The target is the C-terminal domain of the clostridial sporulation initiation factor Spo0A.

Target sequence: MTKQEKAEGEHMRKVYRLIRQLGMTSKYKGYYYVAEAVMMSMELQDYPIKITKDIYPHLAKKFKSTPVNIEHDIRTVINVCWTANKETMDRIAGYPLRYRPTNSEFVDMLAYYLVQTEYEEEEEQNPLMGNPQFKACQNLSGGL

Starting binder: QDIDEIYEEIKPELSGKDLKNFRRYFFQNYQMYRNLDLSDEEKKELFKGIREEAKFIIKERAKKQ

In silico complex, binder last:
Amino acid sequence: MTKQEKAEGEHMRKVYRLIRQLGMTSKYKGYYYVAEAVMMSMELQDYPIKITKDIYPHLAKKFKSTPVNIEHDIRTVINVCWTANKETMDRIAGYPLRYRPTNSEFVDMLAYYLVQTEYEEEEEQNPLMGNPQFKACQNLSGGL
Amino acid sequence: QDIDEIYEEIKPELSGKDLKNFRRYFFQNYQMYRNLDLSDEEKKELFKGIREEAKFIIKERAKKQ
Repeated sequence: MTKQEKAEGEHMRKVYRLIRQLGMTSKYKGYYYVAEAVMMSMELQDYPIKITKDIYPHLAKKFKSTPVNIEHDIRTVINVCWTANKETMDRIAGYPLRYRPTNSEFVDMLAYYLVQTEYEEEEEQNPLMGNPQFKACQNLSGGL
Repeated sequence: QDIDEIYEEIKPELSGKDLKNFRRYFFQNYQMYRNLDLSDEEKKELFKGIREEAKFIIKERAKKQ
């Protein structure tokens, strides 16, 4: 296995672990679609990724579906998470969500969370990263 | 049937923050309608999904009453 293939496998495992914490299971087609969409968002940070132009057509081709069915299946699994695990969604977002996120907002939220978590893990492996000032932005949930 | 007619059908059933919330969802589906070459059957499914989202928002509001 190449170095890149090992890194992608590790990221994919982290993605599936996160979406399972949200209450998604493999019984939903959207489980696989969300995982792929989040990986795409994490890998293409330098390009503004558009869910309708980039993600839906890619997933439709890969999973032999249509863009409309991909949108529906992703929305379905987000609704499951929203109904059953809102507290976990709020924690991942970093603040209390007022409305169920759109598909695009949800994908971006998960991708951002995983990138941020990876950055924090790197800081813990470096003794100089104990600086409290550096961690101040983790507490974005707040008041009214 | 055109996507603008679906929006006008739903608009009177929502107000204030619920309409603003619905517009976030509607906009992304509008982009799909305009930017992808959808078949007539796919358009029917898209419109069904838009109506389902409106029903979801109305149902969420009713739970708070």

All structures and outcomes here are computed, not measured, with each design judged at its predicted interface.

## Round 1: Met32, Glu52 and Glu60

The binder takes the replacements Met32→Ile/Glu52→Leu/Glu60→Phe. Met32, in its second helix, rests against target Thr52, Tyr56, Pro67, Val68 and Glu71. In the third helix, Glu52 grazes target His72 and Arg75, and Glu60 grazes Trp82.

Predicted affinity falls sharply, and the model cannot place the binder reliably. Disturbing the well-packed methionine is a plausible cause, though the three changes cannot be separated.

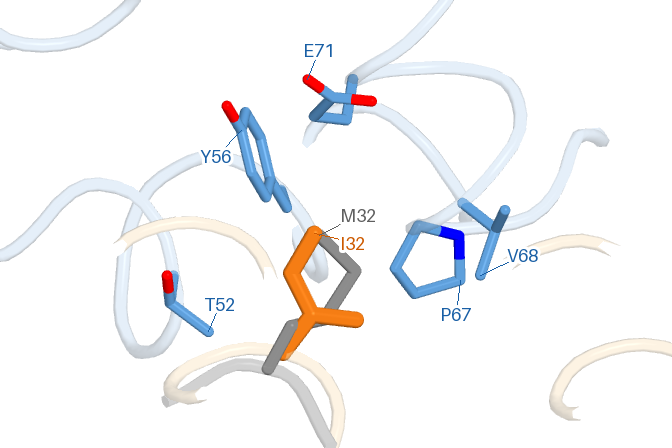
Met32→Ile beside target Thr52, Tyr56, Pro67, Val68 and Glu71, with the old side chain gray, the new one orange and target residues blue. Throughout, dashed lines are the polar contacts of just the one model drawn; some don't hold up in repeat predictions, and the text doesn't count them.

## Round 2: Gln28

Gln28→Glu alters a second-helix residue that only brushes target Ile51, Thr52, Thr102 and Ser104.

This design is predicted to bind far better and becomes the incumbent. Glu28 hydrogen-bonds to target Thr102 and packs against it and Ser104. The side chains are nearly the same size, so the gain probably comes from the carboxylate being a stronger hydrogen-bond acceptor.

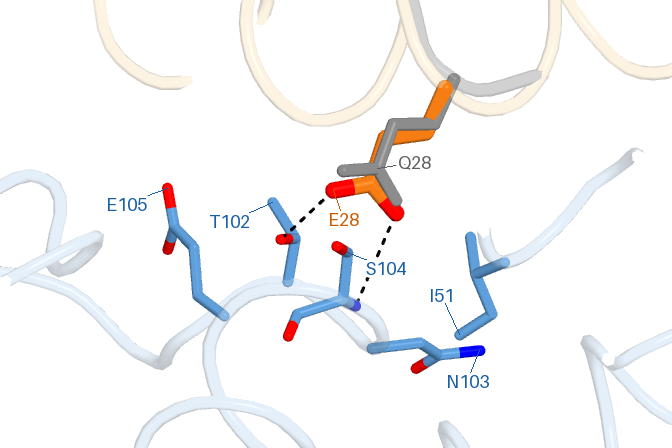
Gln28→Glu with target Ile51 and Thr102 through Glu105.

## Round 3: Lys17

Lys17→Arg changes a second-helix residue lying against target Arg98, which is also positive.

Predicted affinity holds level, so lysine stays. Arginine makes the same contact and presumably meets the same repulsion.

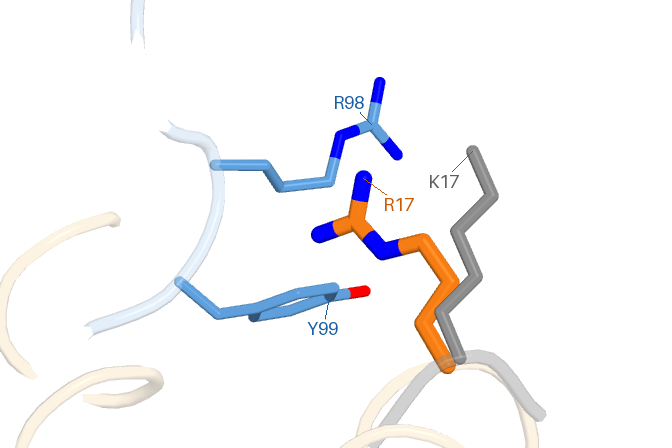
Lys17→Arg near target Arg98 and Tyr99.

## Round 4: Glu42

Glu42→Tyr falls early in the third helix, where the glutamate leans on Thr66 in a target loop.

The variant underperforms badly in silico and is dropped. Tyrosine still touches Thr66, so the contacts do not explain the loss.

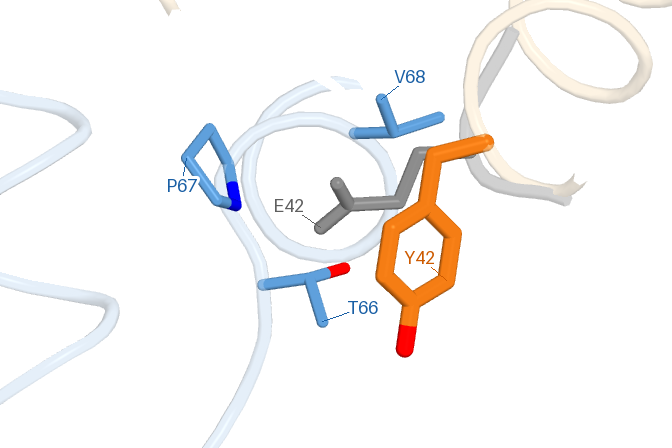
Glu42→Tyr beside target Thr66, Pro67 and Val68.

## Round 5: Glu28

Glu28→Tyr exchanges the binder residue that hydrogen-bonds to target Thr102 and touches Ser104.

Predicted affinity drops steeply, and no dependable pose emerges. A large ring is probably a poor substitute for a compact charged acceptor among these small polar residues.

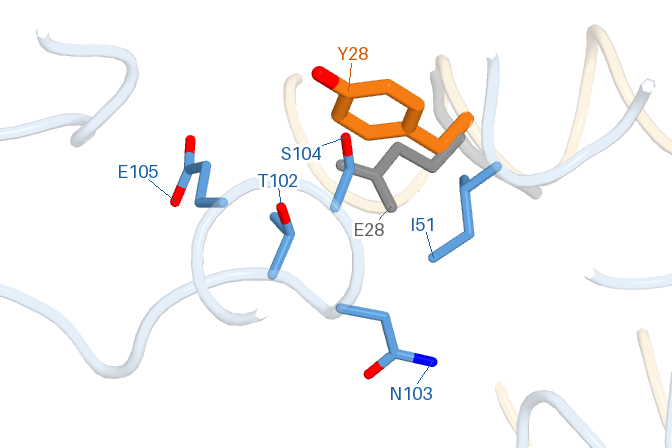
Glu28→Tyr, laid onto the earlier design's pose, with target Ile51 and Thr102 through Glu105.

## Round 6: Glu28 and Glu60

Glu28→Gln/Glu60→Pro restores the original amide opposite target Thr102 and changes the binder residue that skims target Trp82.

The pair is predicted to bind far worse, with the binder's placement uncertain. Undoing round 2 should be costly by itself, and proline may also disrupt the third helix.

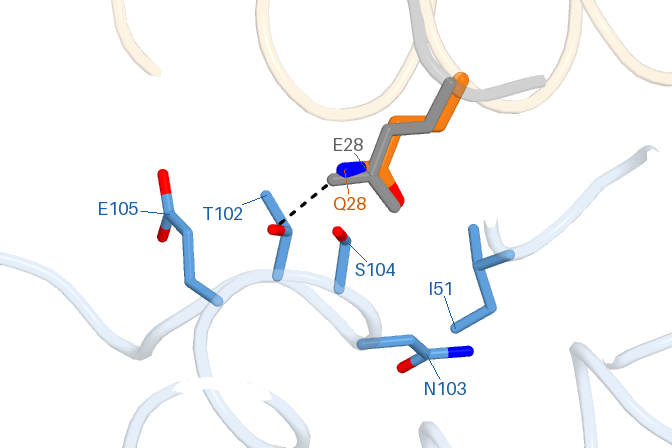
Glu28→Gln with target Ile51 and Thr102 through Glu105.

## Round 7: Glu45

Glu45→Pro replaces a third-helix residue that hardly reaches target Val68.

The variant ties with the incumbent in silico and is not kept. The proline ring packs on Val68, perhaps offsetting some cost to the helix.

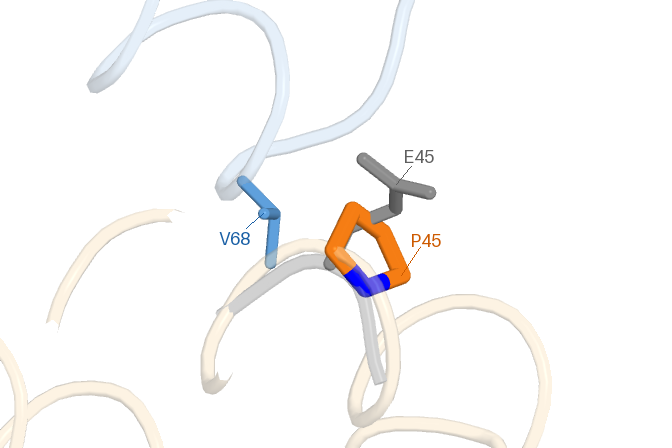
Glu45→Pro next to target Val68.

## Round 8: Asn21, Leu46 and Glu53

Asn21→Met/Leu46→Tyr/Glu53→Trp spans the second and third helices. Asn21 lies on target Tyr99, Leu46 packs on target Val68, and Glu53 forms a salt bridge with target Arg100.

Predicted affinity falls a long way, and the complex is no longer modelled with confidence. Losing the acid and adding bulk beside Val68 could each hurt, but neither is tested alone.

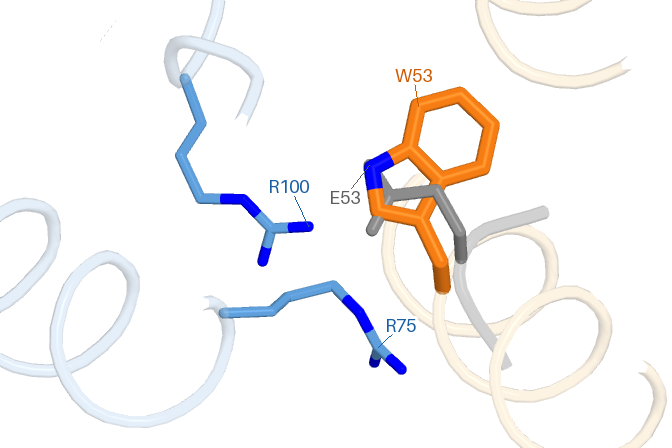
Glu53→Trp, laid onto the earlier design's pose, with target Arg75 and Arg100.

## Round 9: Asn29, Glu42 and Glu60

In Asn29→Gln/Glu42→Ser/Glu60→Lys, the old binder residues respectively graze target Glu71, pack on Thr66 and graze Trp82.

Predicted binding is essentially unchanged, and the incumbent stands. Gln29 reaches Glu71, Ser42 retains only a faint contact, and Lys60 has no lasting partner. Elsewhere, binder Lys17 and Arg24 meet target Tyr99 and binder Glu53 gains a salt bridge to target Arg75, while binder Phe56 leaves target Arg100. These shifts may cancel, and glutamate appears dispensable at 42 and 60.

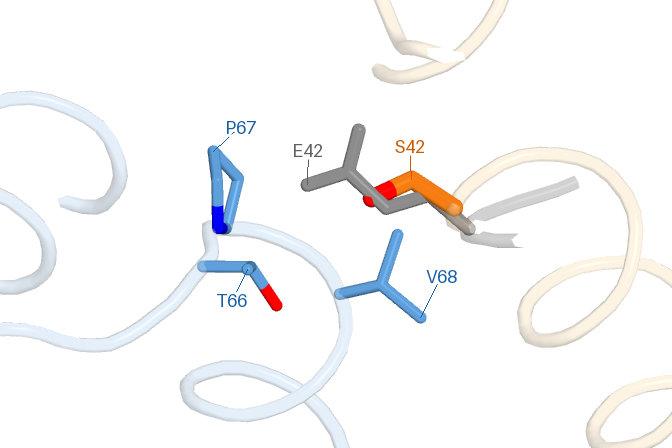
Glu42→Ser beside target Thr66, Pro67 and Val68.

## Round 10: Asn21, Tyr25 and Met32

Asn21→Tyr/Tyr25→Asp/Met32→Phe reworks the second helix. Asn21 touches target Tyr99, Tyr25 lies on target Arg75, and Met32 covers target Tyr56, Pro67, Val68 and Glu71.

The result is predicted to bind much worse and is set aside. Tyr21 hydrogen-bonds to target Arg100 and Asp25 pairs with Arg75, but Phe32 reaches only Thr52 and Pro67. Binder Leu36 and Leu38 also lose target Pro67 and Val68. The new polar contacts seem unable to make up for the disturbed packing.

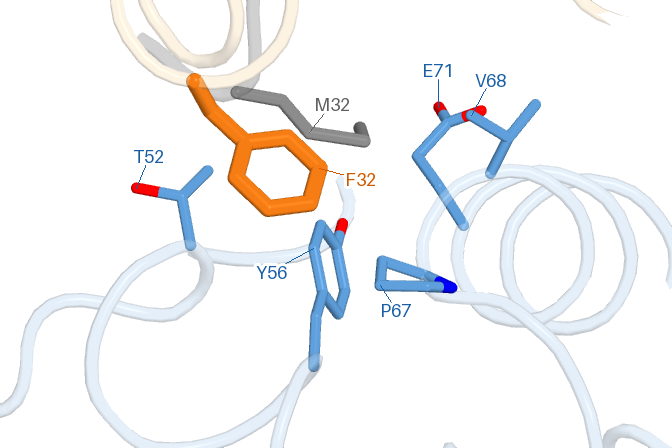
Met32→Phe among target Thr52, Tyr56, Pro67, Val68 and Glu71.

## Round 11: Asn29 and Gly49

Asn29→Phe/Gly49→Asn changes the second and third helices, where Asn29 scarcely meets target Glu71 and Gly49 scarcely meets target Arg75.

Predicted affinity rises, making this the incumbent. Phe29 packs on Glu71 and Arg75, while Asn49 sits lightly against those residues, Val68 and His72. Binder Met32 and Leu36 also pick up target Thr52, and binder Glu45 picks up Val68. The larger side chains probably fill spare room along this target helix, though their separate contributions are unknown.

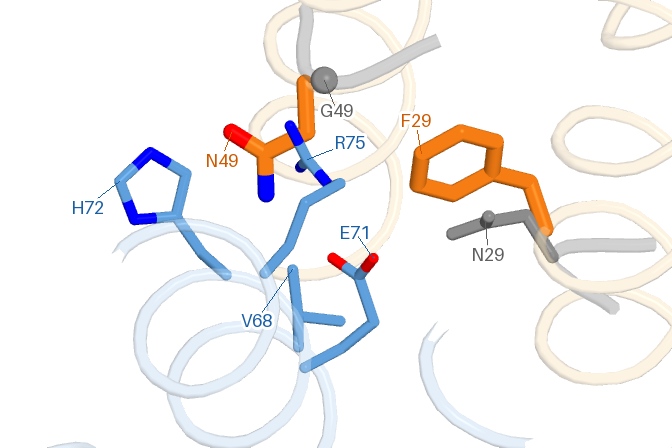
Gly49→Asn and Asn29→Phe facing target Val68, Glu71, His72 and Arg75.

## Round 12: Met32

Met32→Val shortens the binder side chain spanning target Thr52, Tyr56, Pro67, Val68 and Glu71.

It underperforms the incumbent in silico. Valine keeps only Tyr56. Together with the isoleucine and phenylalanine variants, this suggests that the patch needs methionine's length and flexibility as well as its hydrophobicity.

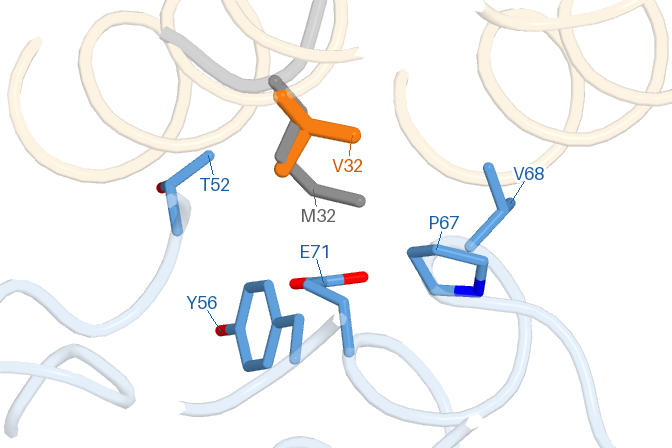
Met32→Val among target Thr52, Tyr56, Pro67, Val68 and Glu71.

## Round 13: Arg24

Arg24→Glu reverses a charge in the second helix. The arginine forms a salt bridge with target Glu105, hydrogen-bonds to the backbone of Arg100 and packs on Thr102.

Predicted affinity falls, so arginine remains. Glu24 loses those contacts and faces the like charge of Glu105, the probable cause. Binder Glu28 also slips from target Ser104, and binder Phe29 from target Arg75.

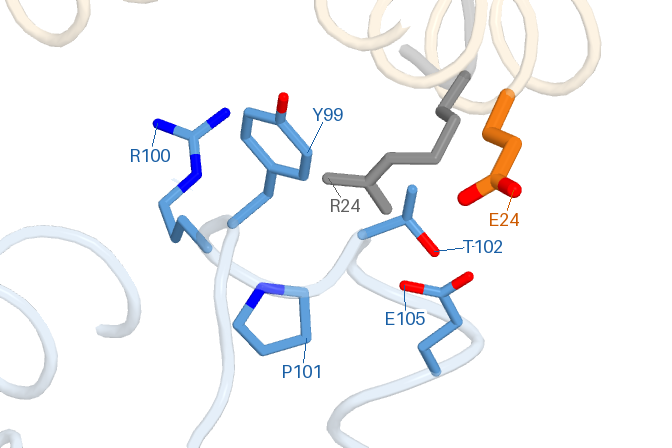
Arg24→Glu with target Tyr99 through Thr102 and Glu105.

## Round 14: Gln31

Gln31→Ala trims a second-helix residue in marginal contact with target Thr52.

Predicted binding hardly moves, and the replacement is not adopted. Alanine packs on Thr52, suggesting that the longer amide contributes little.

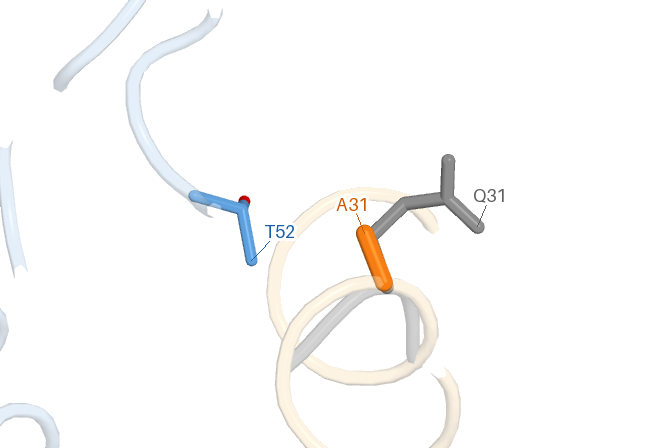
Gln31→Ala next to target Thr52.

## Round 15: Gln31 and Glu45

Gln31→Ala/Glu45→Gln repeats the trim near target Thr52 and neutralizes the binder glutamate resting on target Val68.

The design performs on a par with the incumbent in silico, and neither change is retained. Ala31 packs on Thr52 and Gln45 on Val68. Charge at 45 seems unimportant, as expected against a nonpolar partner.

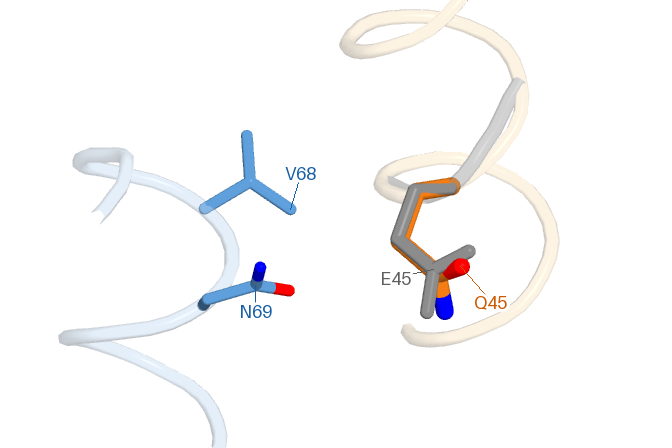
Glu45→Gln beside target Val68 and Asn69.

## Round 16: Tyr25 and Leu36

The next pair is Tyr25→Leu/Leu36→Ile. In the incumbent, Tyr25 packs on target Arg75, Arg100 and Thr102 and hydrogen-bonds to Arg100, including its backbone. Leu36, in the loop after the second helix, touches target Thr52 and Pro67.

Predicted affinity falls heavily, and both are discarded. Ile36 extends its contacts to target Tyr56 and Pro57, whereas Leu25 keeps only Thr102. Losing the tyrosine's ring and hydroxyl is the likelier explanation, although it is not isolated.

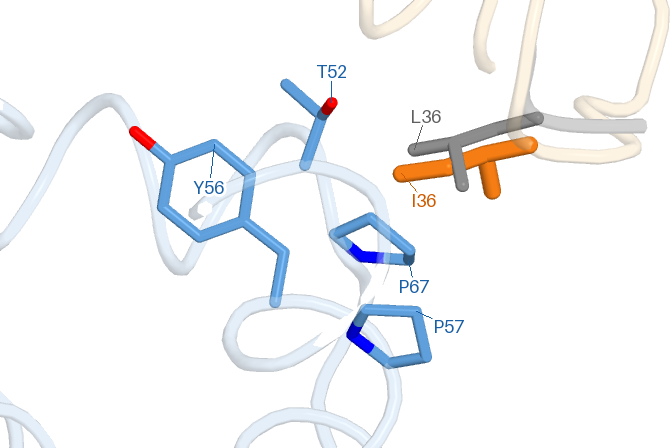
Leu36→Ile with target Thr52, Tyr56, Pro57 and Pro67.

## Round 17: Lys17, Asn21 and Glu53

Lys17→Arg/Asn21→Glu/Glu53→Asp changes binder residues around the target's Arg98–Thr102 loop. Lys17 brushes target Tyr99, Asn21 packs on it, and Glu53 forms salt bridges with target Arg75 and Arg100.

The combination outperforms the incumbent in silico and replaces it. Arg17 and Glu21 pack on Tyr99, joined by binder Arg24, though Arg17 sits near the like-charged Arg98. Asp53 keeps the Arg100 bridge but only packs on Arg75. Fuller coverage of Tyr99 and an extra acid near a basic loop may help. Arg17 alone made no difference earlier, and no single replacement can be credited.

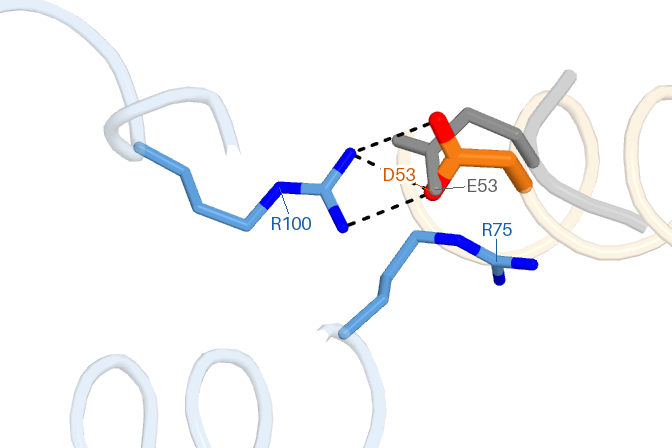
Glu53→Asp with target Arg75 and Arg100.

## The resulting design

The best design overall carries Lys17→Arg/Asn21→Glu/Gln28→Glu/Asn29→Phe/Gly49→Asn/Glu53→Asp. It is predicted to bind far better than the starting binder, with a confidently modelled interface.

Final binder: QDIDEIYEEIKPELSGRDLKEFRRYFFEFYQMYRNLDLSDEEKKELFKNIREDAKFIIKERAKKQ

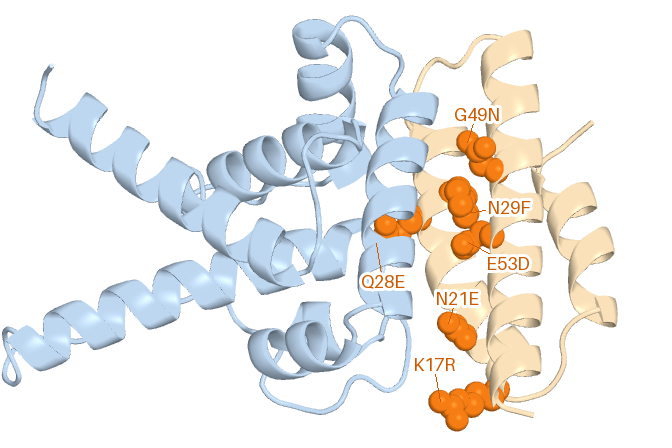
The whole final complex, with the target pale blue, the binder pale orange and side chains that differ from the start as orange spheres.

## What the target wants

The predictions favor a binder whose second helix carries most of the interface. Single replacements give the clearest evidence: glutamate at 28 to hydrogen-bond with target Thr102, arginine at 24 to pair with target Glu105 and the Arg100 backbone, and a long, flexible methionine at 32 across the Tyr56, Pro67 and Val68 patch.

Combined replacements point, less directly, to tyrosine at 25 against target Arg100, phenylalanine at 29 over Glu71 and Arg75, and asparagine at 49 beside His72. They also favor an acid at 53 for Arg100, with Arg17 and Glu21 covering target Tyr99. In the final model, binder leucines 36, 38 and 46 flank the hydrophobic patch, Glu52 engages target His72 and Arg75, and Phe56 rests on target Asn79, Trp82 and Arg100.

The predictions argue against an acid at 24, glutamine or tyrosine at 28, short or rigid side chains at 32, and tyrosine at 42. Positions 31 and 45 accept the replacements tried, with little predicted gain or loss.